# Nanobody replacements against a type VI secretion system domain-containing protein

The target was a type VI secretion system domain-containing protein from Gammaproteobacteria.

Target sequence: QRQADLAAEAAACCAEQGLGAALSLLDERIRRLKEPRERFCAELVLADLLAEEGMKALAAQHYQHLWQESERLGLMQWEPGMVSRLERLGASRRK

Starting nanobody, numbered sequentially along the chain: QVQLQESGGGLVQPGGSLRLSCAASGTSYDIPIMGWYRQAPGKERELVASITTGGNTNYAESVEGRFTISRDNVKNTLYLQMNSLKPEDTAMYYCRDEIRESWGQGTQVTVSS

Folding the sequences together gives this model.
Amino acid sequence: QRQADLAAEAAACCAEQGLGAALSLLDERIRRLKEPRERFCAELVLADLLAEEGMKALAAQHYQHLWQESERLGLMQWEPGMVSRLERLGASRRK
Amino acid sequence: QVQLQESGGGLVQPGGSLRLSCAASGTSYDIPIMGWYRQAPGKERELVASITTGGNTNYAESVEGRFTISRDNVKNTLYLQMNSLKPEDTAMYYCRDEIRESWGQGTQVTVSS
């Protein structure tokens, strides 16, 4: 919903202005978000963009951080599919 | 094109500290994301830490809690504060502009027991 809207905005920015501009947009949005779950979702959009653009090491590092955050925030109870995905994506980079 | 120059490496005892710097210059303005990498002899270069313009940081598990990445956006300078150094931290350390995929020449860190 808001995550999907942000992802679409970042993708459009990336296509129109390049990866650097899209990352700057996302970074600015993340900085303004104070609610931890909103920030988590925005950071996930950033990690997904890095992965889509082929920046595997950066993406994996971001996914591992998000996996750790998902445990701290208790997201397994309401977002178990997302938590499982993050675990795979972070763990695969470490190998 | 952006030019990157690392400094601050050296020989240090286990448990010691070092602060690495990476000066970015050229036609660059803001660099949206930068990283520190390291490469020990016989090993692949690995991502140690990364930071965005807004201060969103991420670390490899092996250095989390001991290393701190930071940046001065006015000077376009990237830093890596390295505390509680261990012999396994011995490596050549490189900074990188992740967007332009530009590398510095590296600075050697040797932790000798």

All structures and binding effects described here were computed, not measured.

## Thr53 to Val

Replacing Thr53 with Val in CDR2 left predicted binding about the same as for the starting nanobody, which served as the first template. Thr53 had only grazed target Asp27, and Val brushed Asp27 and Ser24. Elsewhere, binder Ile33 reached target Leu23 and the binder's Gly54 backbone bonded to target Arg31, while packing loosened at target Gln64 and Gly20. These shifts may have cancelled out, and Thr53 was kept.

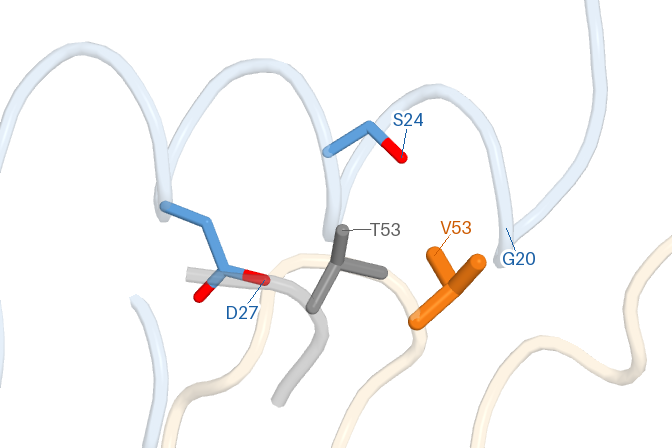
Thr53 to Val beside target Gly20, Ser24 and Asp27, with the old side chain gray, the new one orange and target residues blue. These views use one predicted model apiece and draw its polar contacts as dashes; a bond that most other predictions lack is treated as absent in the text.

## Thr53 to His

The calculation neither favored nor disfavored Thr53 to His. Like Thr, the larger ring only skimmed target Asp27, suggesting that this side chain lay at a tolerant edge of the interface. The template was unchanged.

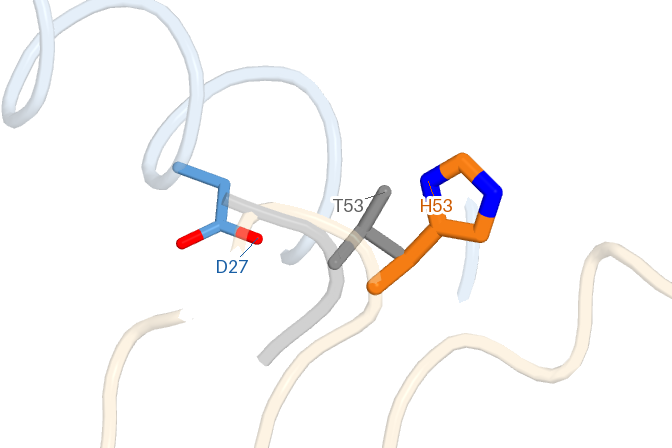
Thr53 to His, shown with target Asp27.

## Gly54 to Pro

Gly54 to Pro in CDR2 was predicted to destabilize the complex greatly. The glycine backbone had hydrogen-bonded to target Asp27, whereas the mutant could not be placed reliably on the target. Proline lacks an amide hydrogen and restricts the backbone, and either property could have disrupted this bond.

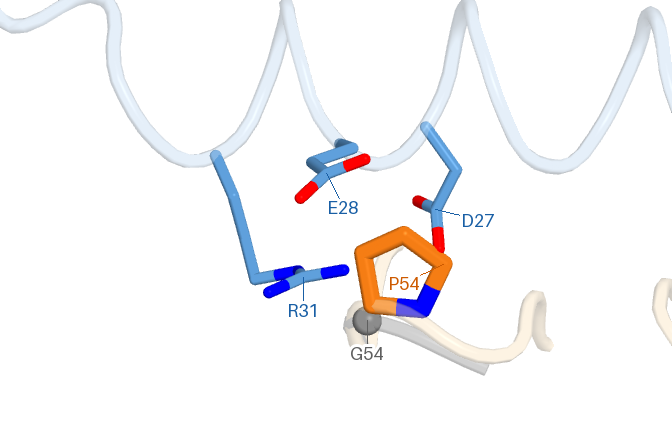
Gly54 to Pro, laid onto the template's pose, with target Asp27, Glu28 and Arg31.

## Asn56 to Trp

With Asn56 changed to Trp, also in CDR2, predicted binding was far weaker. Asn had lightly touched target Asp27, Ile30 and Glu43, but the mutant had no dependable binding geometry. The rigid indole was perhaps too large for the space among these residues.

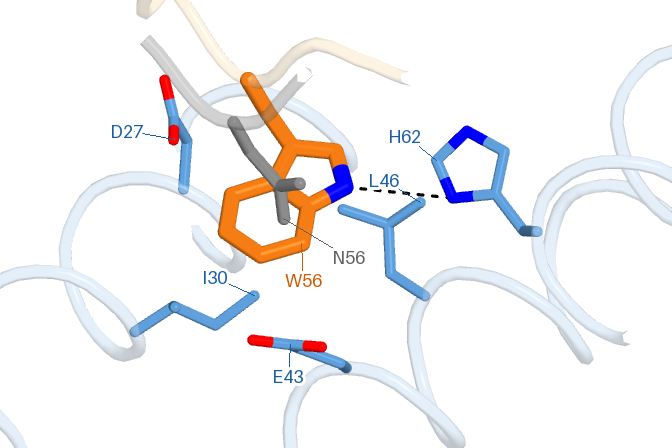
Asn56 to Trp among target Asp27, Ile30, Glu43, Leu46 and His62.

## Thr52 to Ser

Thr52 to Ser was expected to reduce affinity sharply. This CDR2 threonine had both hydrogen-bonded to target Asp27 and rested against it, and the mutant's placement was uncertain. Serine keeps the hydroxyl but lacks the methyl group, so the result suggested that nonpolar bulk mattered here.

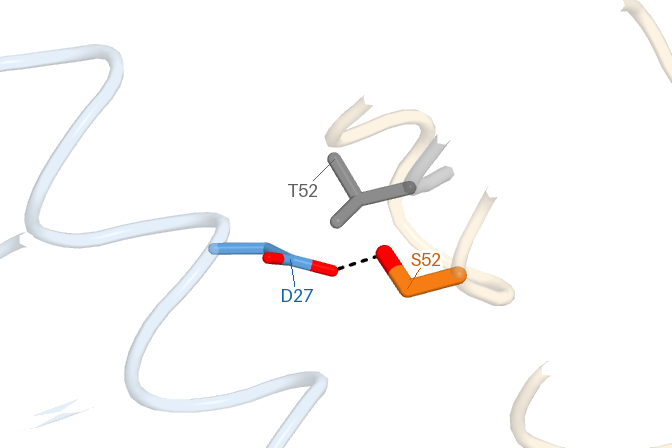
Thr52 to Ser, shown with target Asp27.

## Gly54 to Lys

The Gly54 to Lys mutant was expected to be a much weaker binder. No trustworthy complex emerged to replace the one in which the glycine backbone bonded to target Asp27. A positive charge might seem suited to an aspartate, but the loop probably had little room for a side chain.

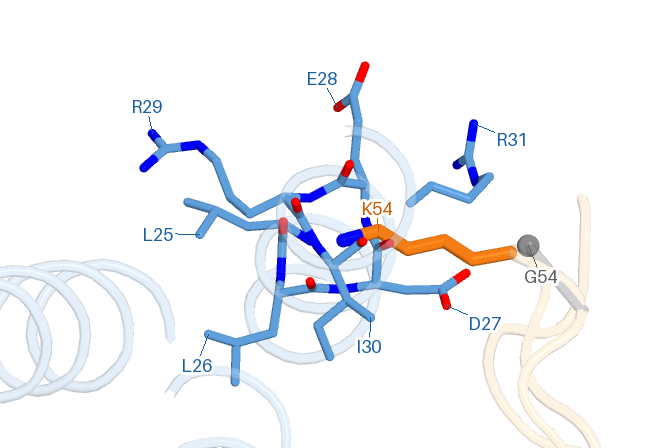
Gly54 to Lys, laid onto the template's pose, beside target residues Leu25 through Arg31.

## Gly54 to Gln

The calculation strongly disfavored Gly54 to Gln. This mutant also lacked a reliable binding mode, leaving the backbone bond to target Asp27 in doubt. Because Gln is neutral, charge seemed a less likely explanation than crowding or the loss of backbone angles that glycine readily adopts.

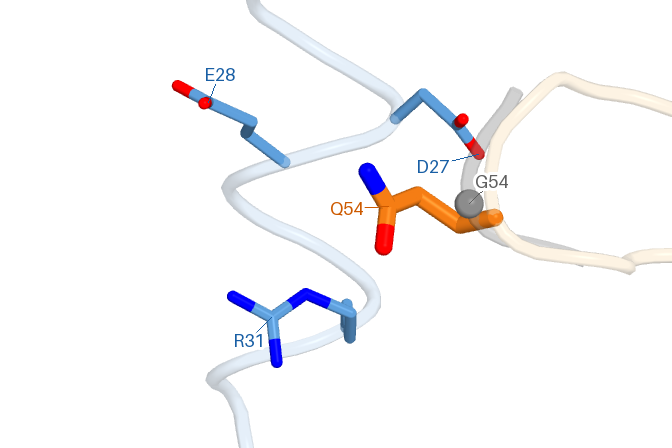
Gly54 to Gln near target Asp27, Glu28 and Arg31.

## Pro32 to Ile

In CDR1, Pro32 to Ile gave weaker predicted binding. Pro had lain against target Gly20, where the absence of a side chain lets a partner approach the helix closely. The mutant's position was unresolved, but branched Ile may have fitted that surface less well or left the loop less rigid.

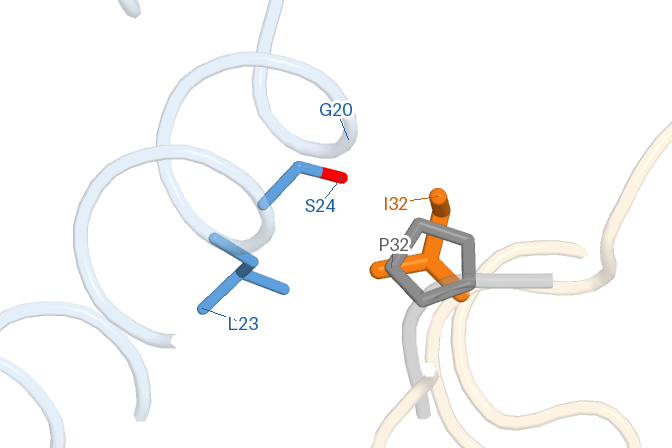
Pro32 to Ile beside target Gly20, Leu23 and Ser24.

## Ile99 to Phe

Ile99 to Phe in CDR3 was predicted to destabilize the complex severely. Ile had nestled against target Leu19 and Gly20, while the mutant found no convincing placement. Both side chains are hydrophobic, so the size and flat shape of the ring were the likelier problem.

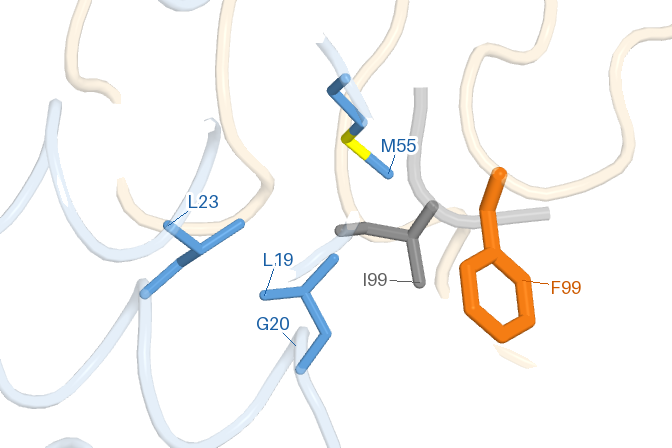
Ile99 to Phe near target Leu19, Gly20, Leu23 and Met55.

## Gly54 to Asn

Gly54 to Asn was expected to reduce affinity, although less than the earlier replacements there. Again the complex could not be modelled with confidence. Asn tolerates glycine-like backbone angles better than most residues, which may have softened the disturbance to the loop that bonded to target Asp27. The starting nanobody remained the template.

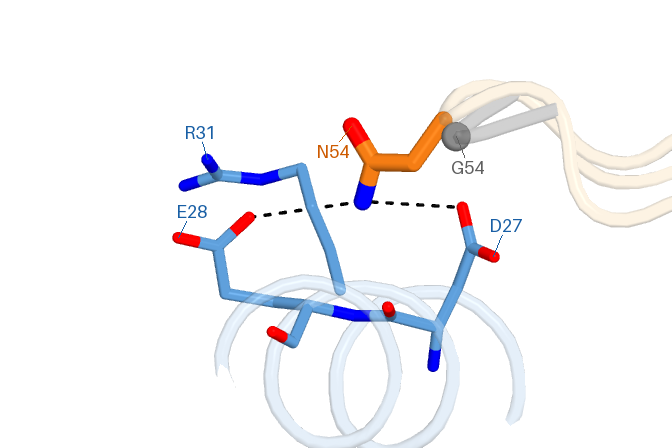
Gly54 to Asn near target Asp27, Glu28 and Arg31.

## Asn56 to Leu

Asn56 to Leu was predicted to stabilize the complex. Where Asn had made only glancing contacts, Leu settled against target Glu43 and His62, and the binder's Thr53 backbone gained a hydrogen bond to target Asp27. Even polar residues offer carbon surfaces for packing, and Leu apparently covered these without the excess bulk of Trp. This mutant became the template.

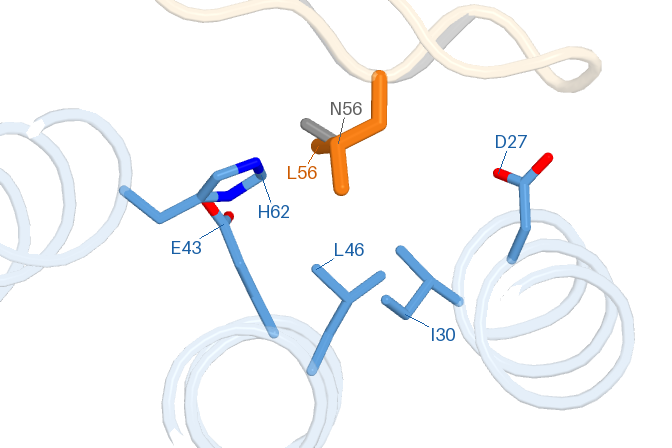
Asn56 to Leu among target Asp27, Ile30, Glu43, Leu46 and His62.

## Thr52 to Leu

On the new template, Thr52 to Leu made little difference to predicted binding. Leu gave up the hydrogen bond to target Asp27 but still leaned on that residue and also reached target Leu23. Binder Asn58 gained a hydrogen bond to target Glu43 as binder Leu56 lost its packing there. Taken with the Ser mutant, this suggested that filling the space mattered more than having a hydroxyl. Thr52 was retained.

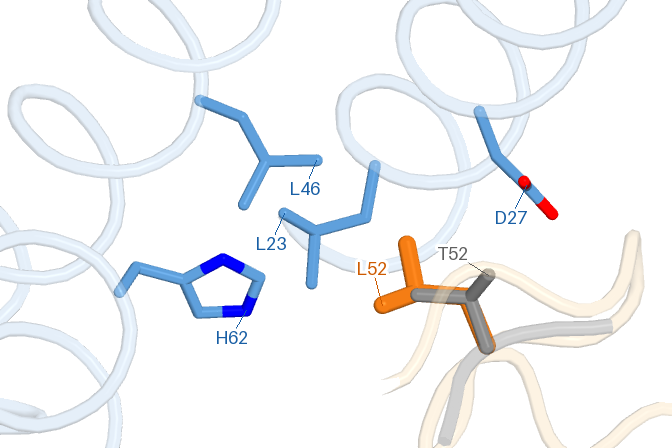
Thr52 to Leu with target Leu23, Asp27, Leu46 and His62.

## Gly54 to Trp

Predicted binding was much weaker with Gly54 replaced by Trp. The template's backbone bond to target Asp27 gave way to an ill-defined complex. Every residue tried here had been disfavored, consistent with a loop that needed glycine's small size or flexibility.

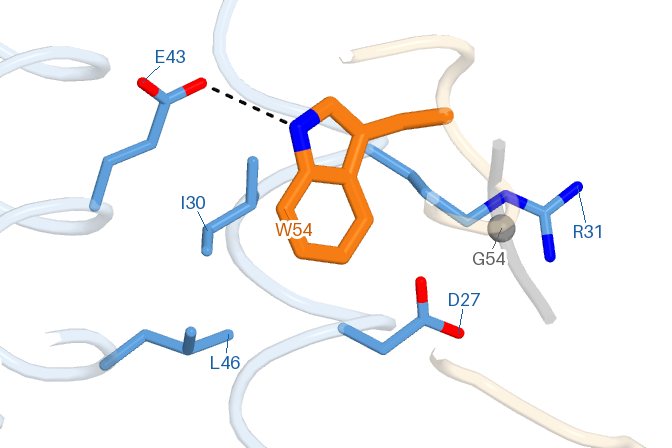
Gly54 to Trp near target Asp27, Ile30, Arg31, Glu43 and Leu46.

## Ile33 to Pro

Ile33 to Pro in CDR1 was heavily disfavored by the calculation. Ile had pressed against target Leu58, whereas Pro met target Leu23 and Met55. Binder Ser50 and Glu98 picked up contacts with target Leu58 and Met55, respectively. However, binder Pro32 left target Gly20, and binder Thr52 and Thr53 lost their packing and backbone bond, respectively, at target Asp27. The new contacts apparently could not offset this wider disturbance, and Ile33 stayed.

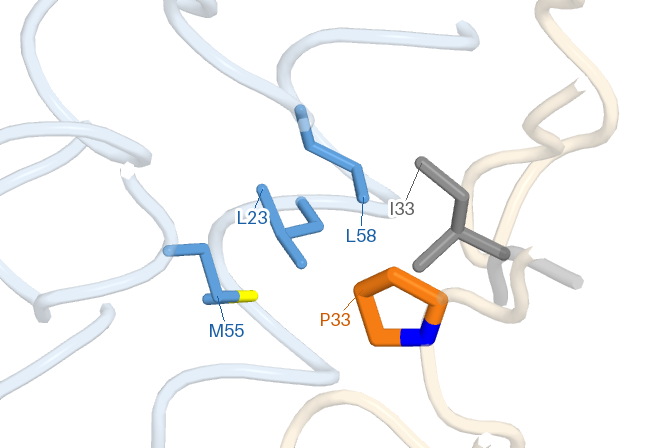
Ile33 to Pro with target Leu23, Met55 and Leu58.

## Thr57 to Ala

Thr57 to Ala in CDR2 was expected to enhance affinity. Neither residue made a persistent contact with the target, so the contacts did not explain the gain, though an effect on loop shape was possible. Ala57 joined Leu56 in the template.

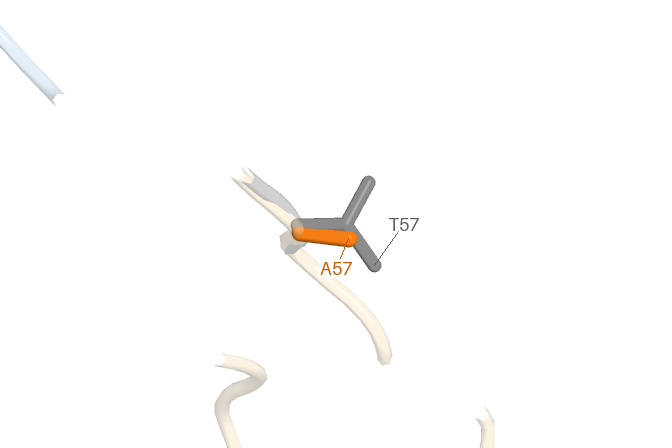
Thr57 to Ala, with no target residue close enough to be drawn.

## Asn58 to Thr

The Asn58 to Thr mutant was expected to be a stronger binder. In CDR2, Asn had lain against target Gln61, His62 and His65 and hydrogen-bonded to His62. Thr preserved the packing but bonded to Gln61 instead, through both side chain and backbone. In the binder's framework, Ala60 gained a backbone bond to target Gln61 while Leu47 lost one. The compact hydroxyl side chain probably suited this polar network better, and Thr58 was carried forward.

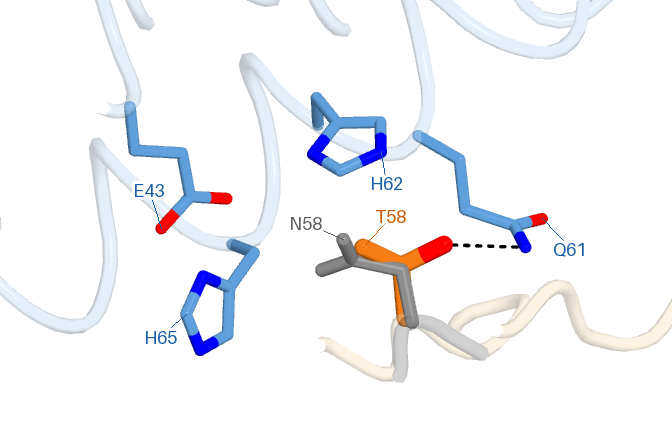
Asn58 to Thr with target Glu43, Gln61, His62 and His65.

## Ile33 to Thr

Ile33 to Thr was predicted to destabilize the complex. The firm contact of Ile with target Leu58 dwindled to light touches on Leu23 and Leu58. Thr is branched like Ile but shorter and more polar, which likely made it a poor match for these leucines. The template kept Ile33.

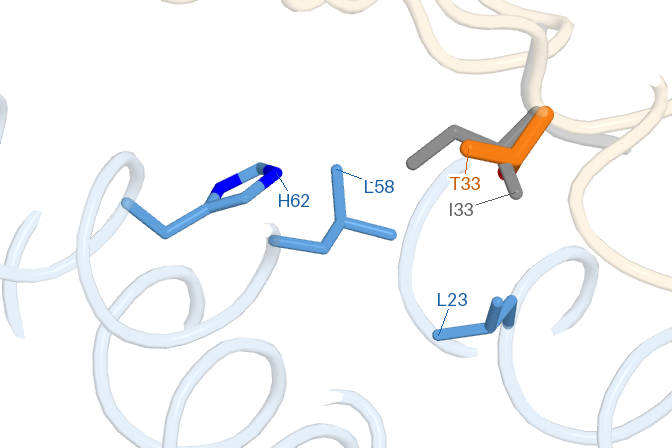
Ile33 to Thr with target Leu23, Leu58 and His62.

## Thr58 to Phe

Replacing Thr58 with Phe led to weaker predicted binding. The ring still covered target Gln61, His62 and His65, but the hydrogen bonds from positions 58 and 60 of the binder to Gln61 disappeared. Binder Val48 and Ser50 bonded to Gln61 instead, and binder Leu56 shifted from target Glu43 and His62 to Ile30. Packing alone seemed insufficient here, and the bulky ring may have displaced its neighbors. Thr58 was kept.

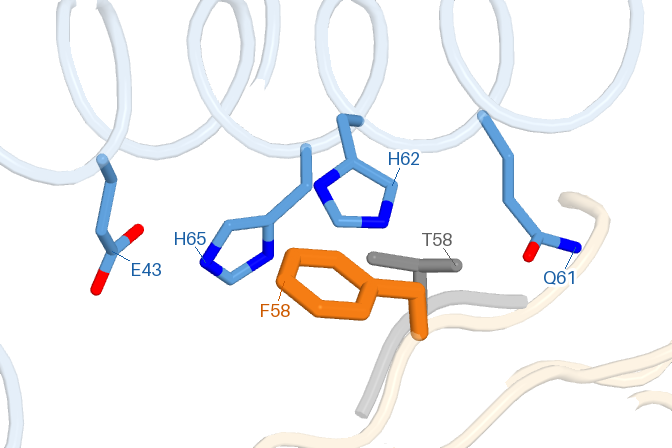
Thr58 to Phe with target Glu43, Gln61, His62 and His65.

## The final design

The best design combined Asn56 to Leu, Thr57 to Ala and Asn58 to Thr, all in CDR2. Its interface was modelled with confidence, and its predicted binding was far stronger than that of the starting nanobody.

Final sequence: QVQLQESGGGLVQPGGSLRLSCAASGTSYDIPIMGWYRQAPGKERELVASITTGGLATYAESVEGRFTISRDNVKNTLYLQMNSLKPEDTAMYYCRDEIRESWGQGTQVTVSS

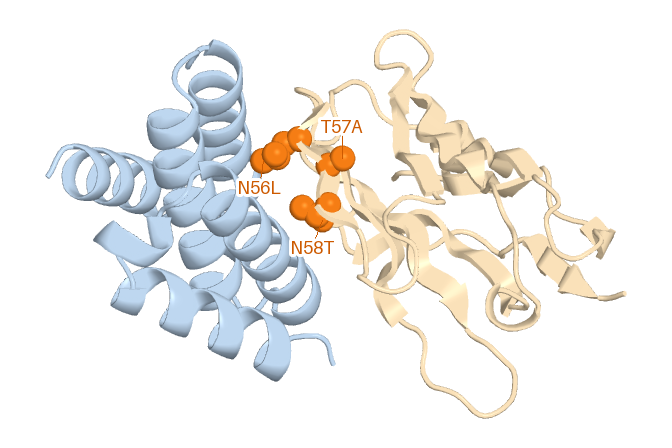
The whole final complex, with the target pale blue, the binder pale orange and side chains that differ from the start as orange spheres.

## What the predictions favored for this target

At target Asp27, the predictions favored hydrogen bonds from binder Thr52 and the backbones of Thr53 and Gly54. Position 54 was best left as glycine. Position 52 needed some bulk, accepting Thr or Leu but not Ser, while position 53 also tolerated Val and His.

Along the target helix bearing Gln61, His62 and His65, the calculation preferred compact, hydrogen-bonding Thr at binder position 58. Leu at position 56 bridged target Glu43 and His62, and Ala was preferred to Thr at position 57 for reasons that remained unclear. The framework also contributed, with Leu47 against target Ala57, Leu58 and Gln61, the Ala60 backbone bonded to target Gln61, and Glu64 bonded to target Gln68.

The target's nonpolar surface was best matched by the original residues: binder Pro32 at Gly20, binder Ile99 at Leu19 and Gly20, and binder Ile33, alongside Glu98, at Leu58. Overall, the predictions favored snug, moderately sized side chains and argued against large aromatics at binder positions 56, 58 and 99, Ile at 32, Pro or Thr at 33, and every side chain tried at 54.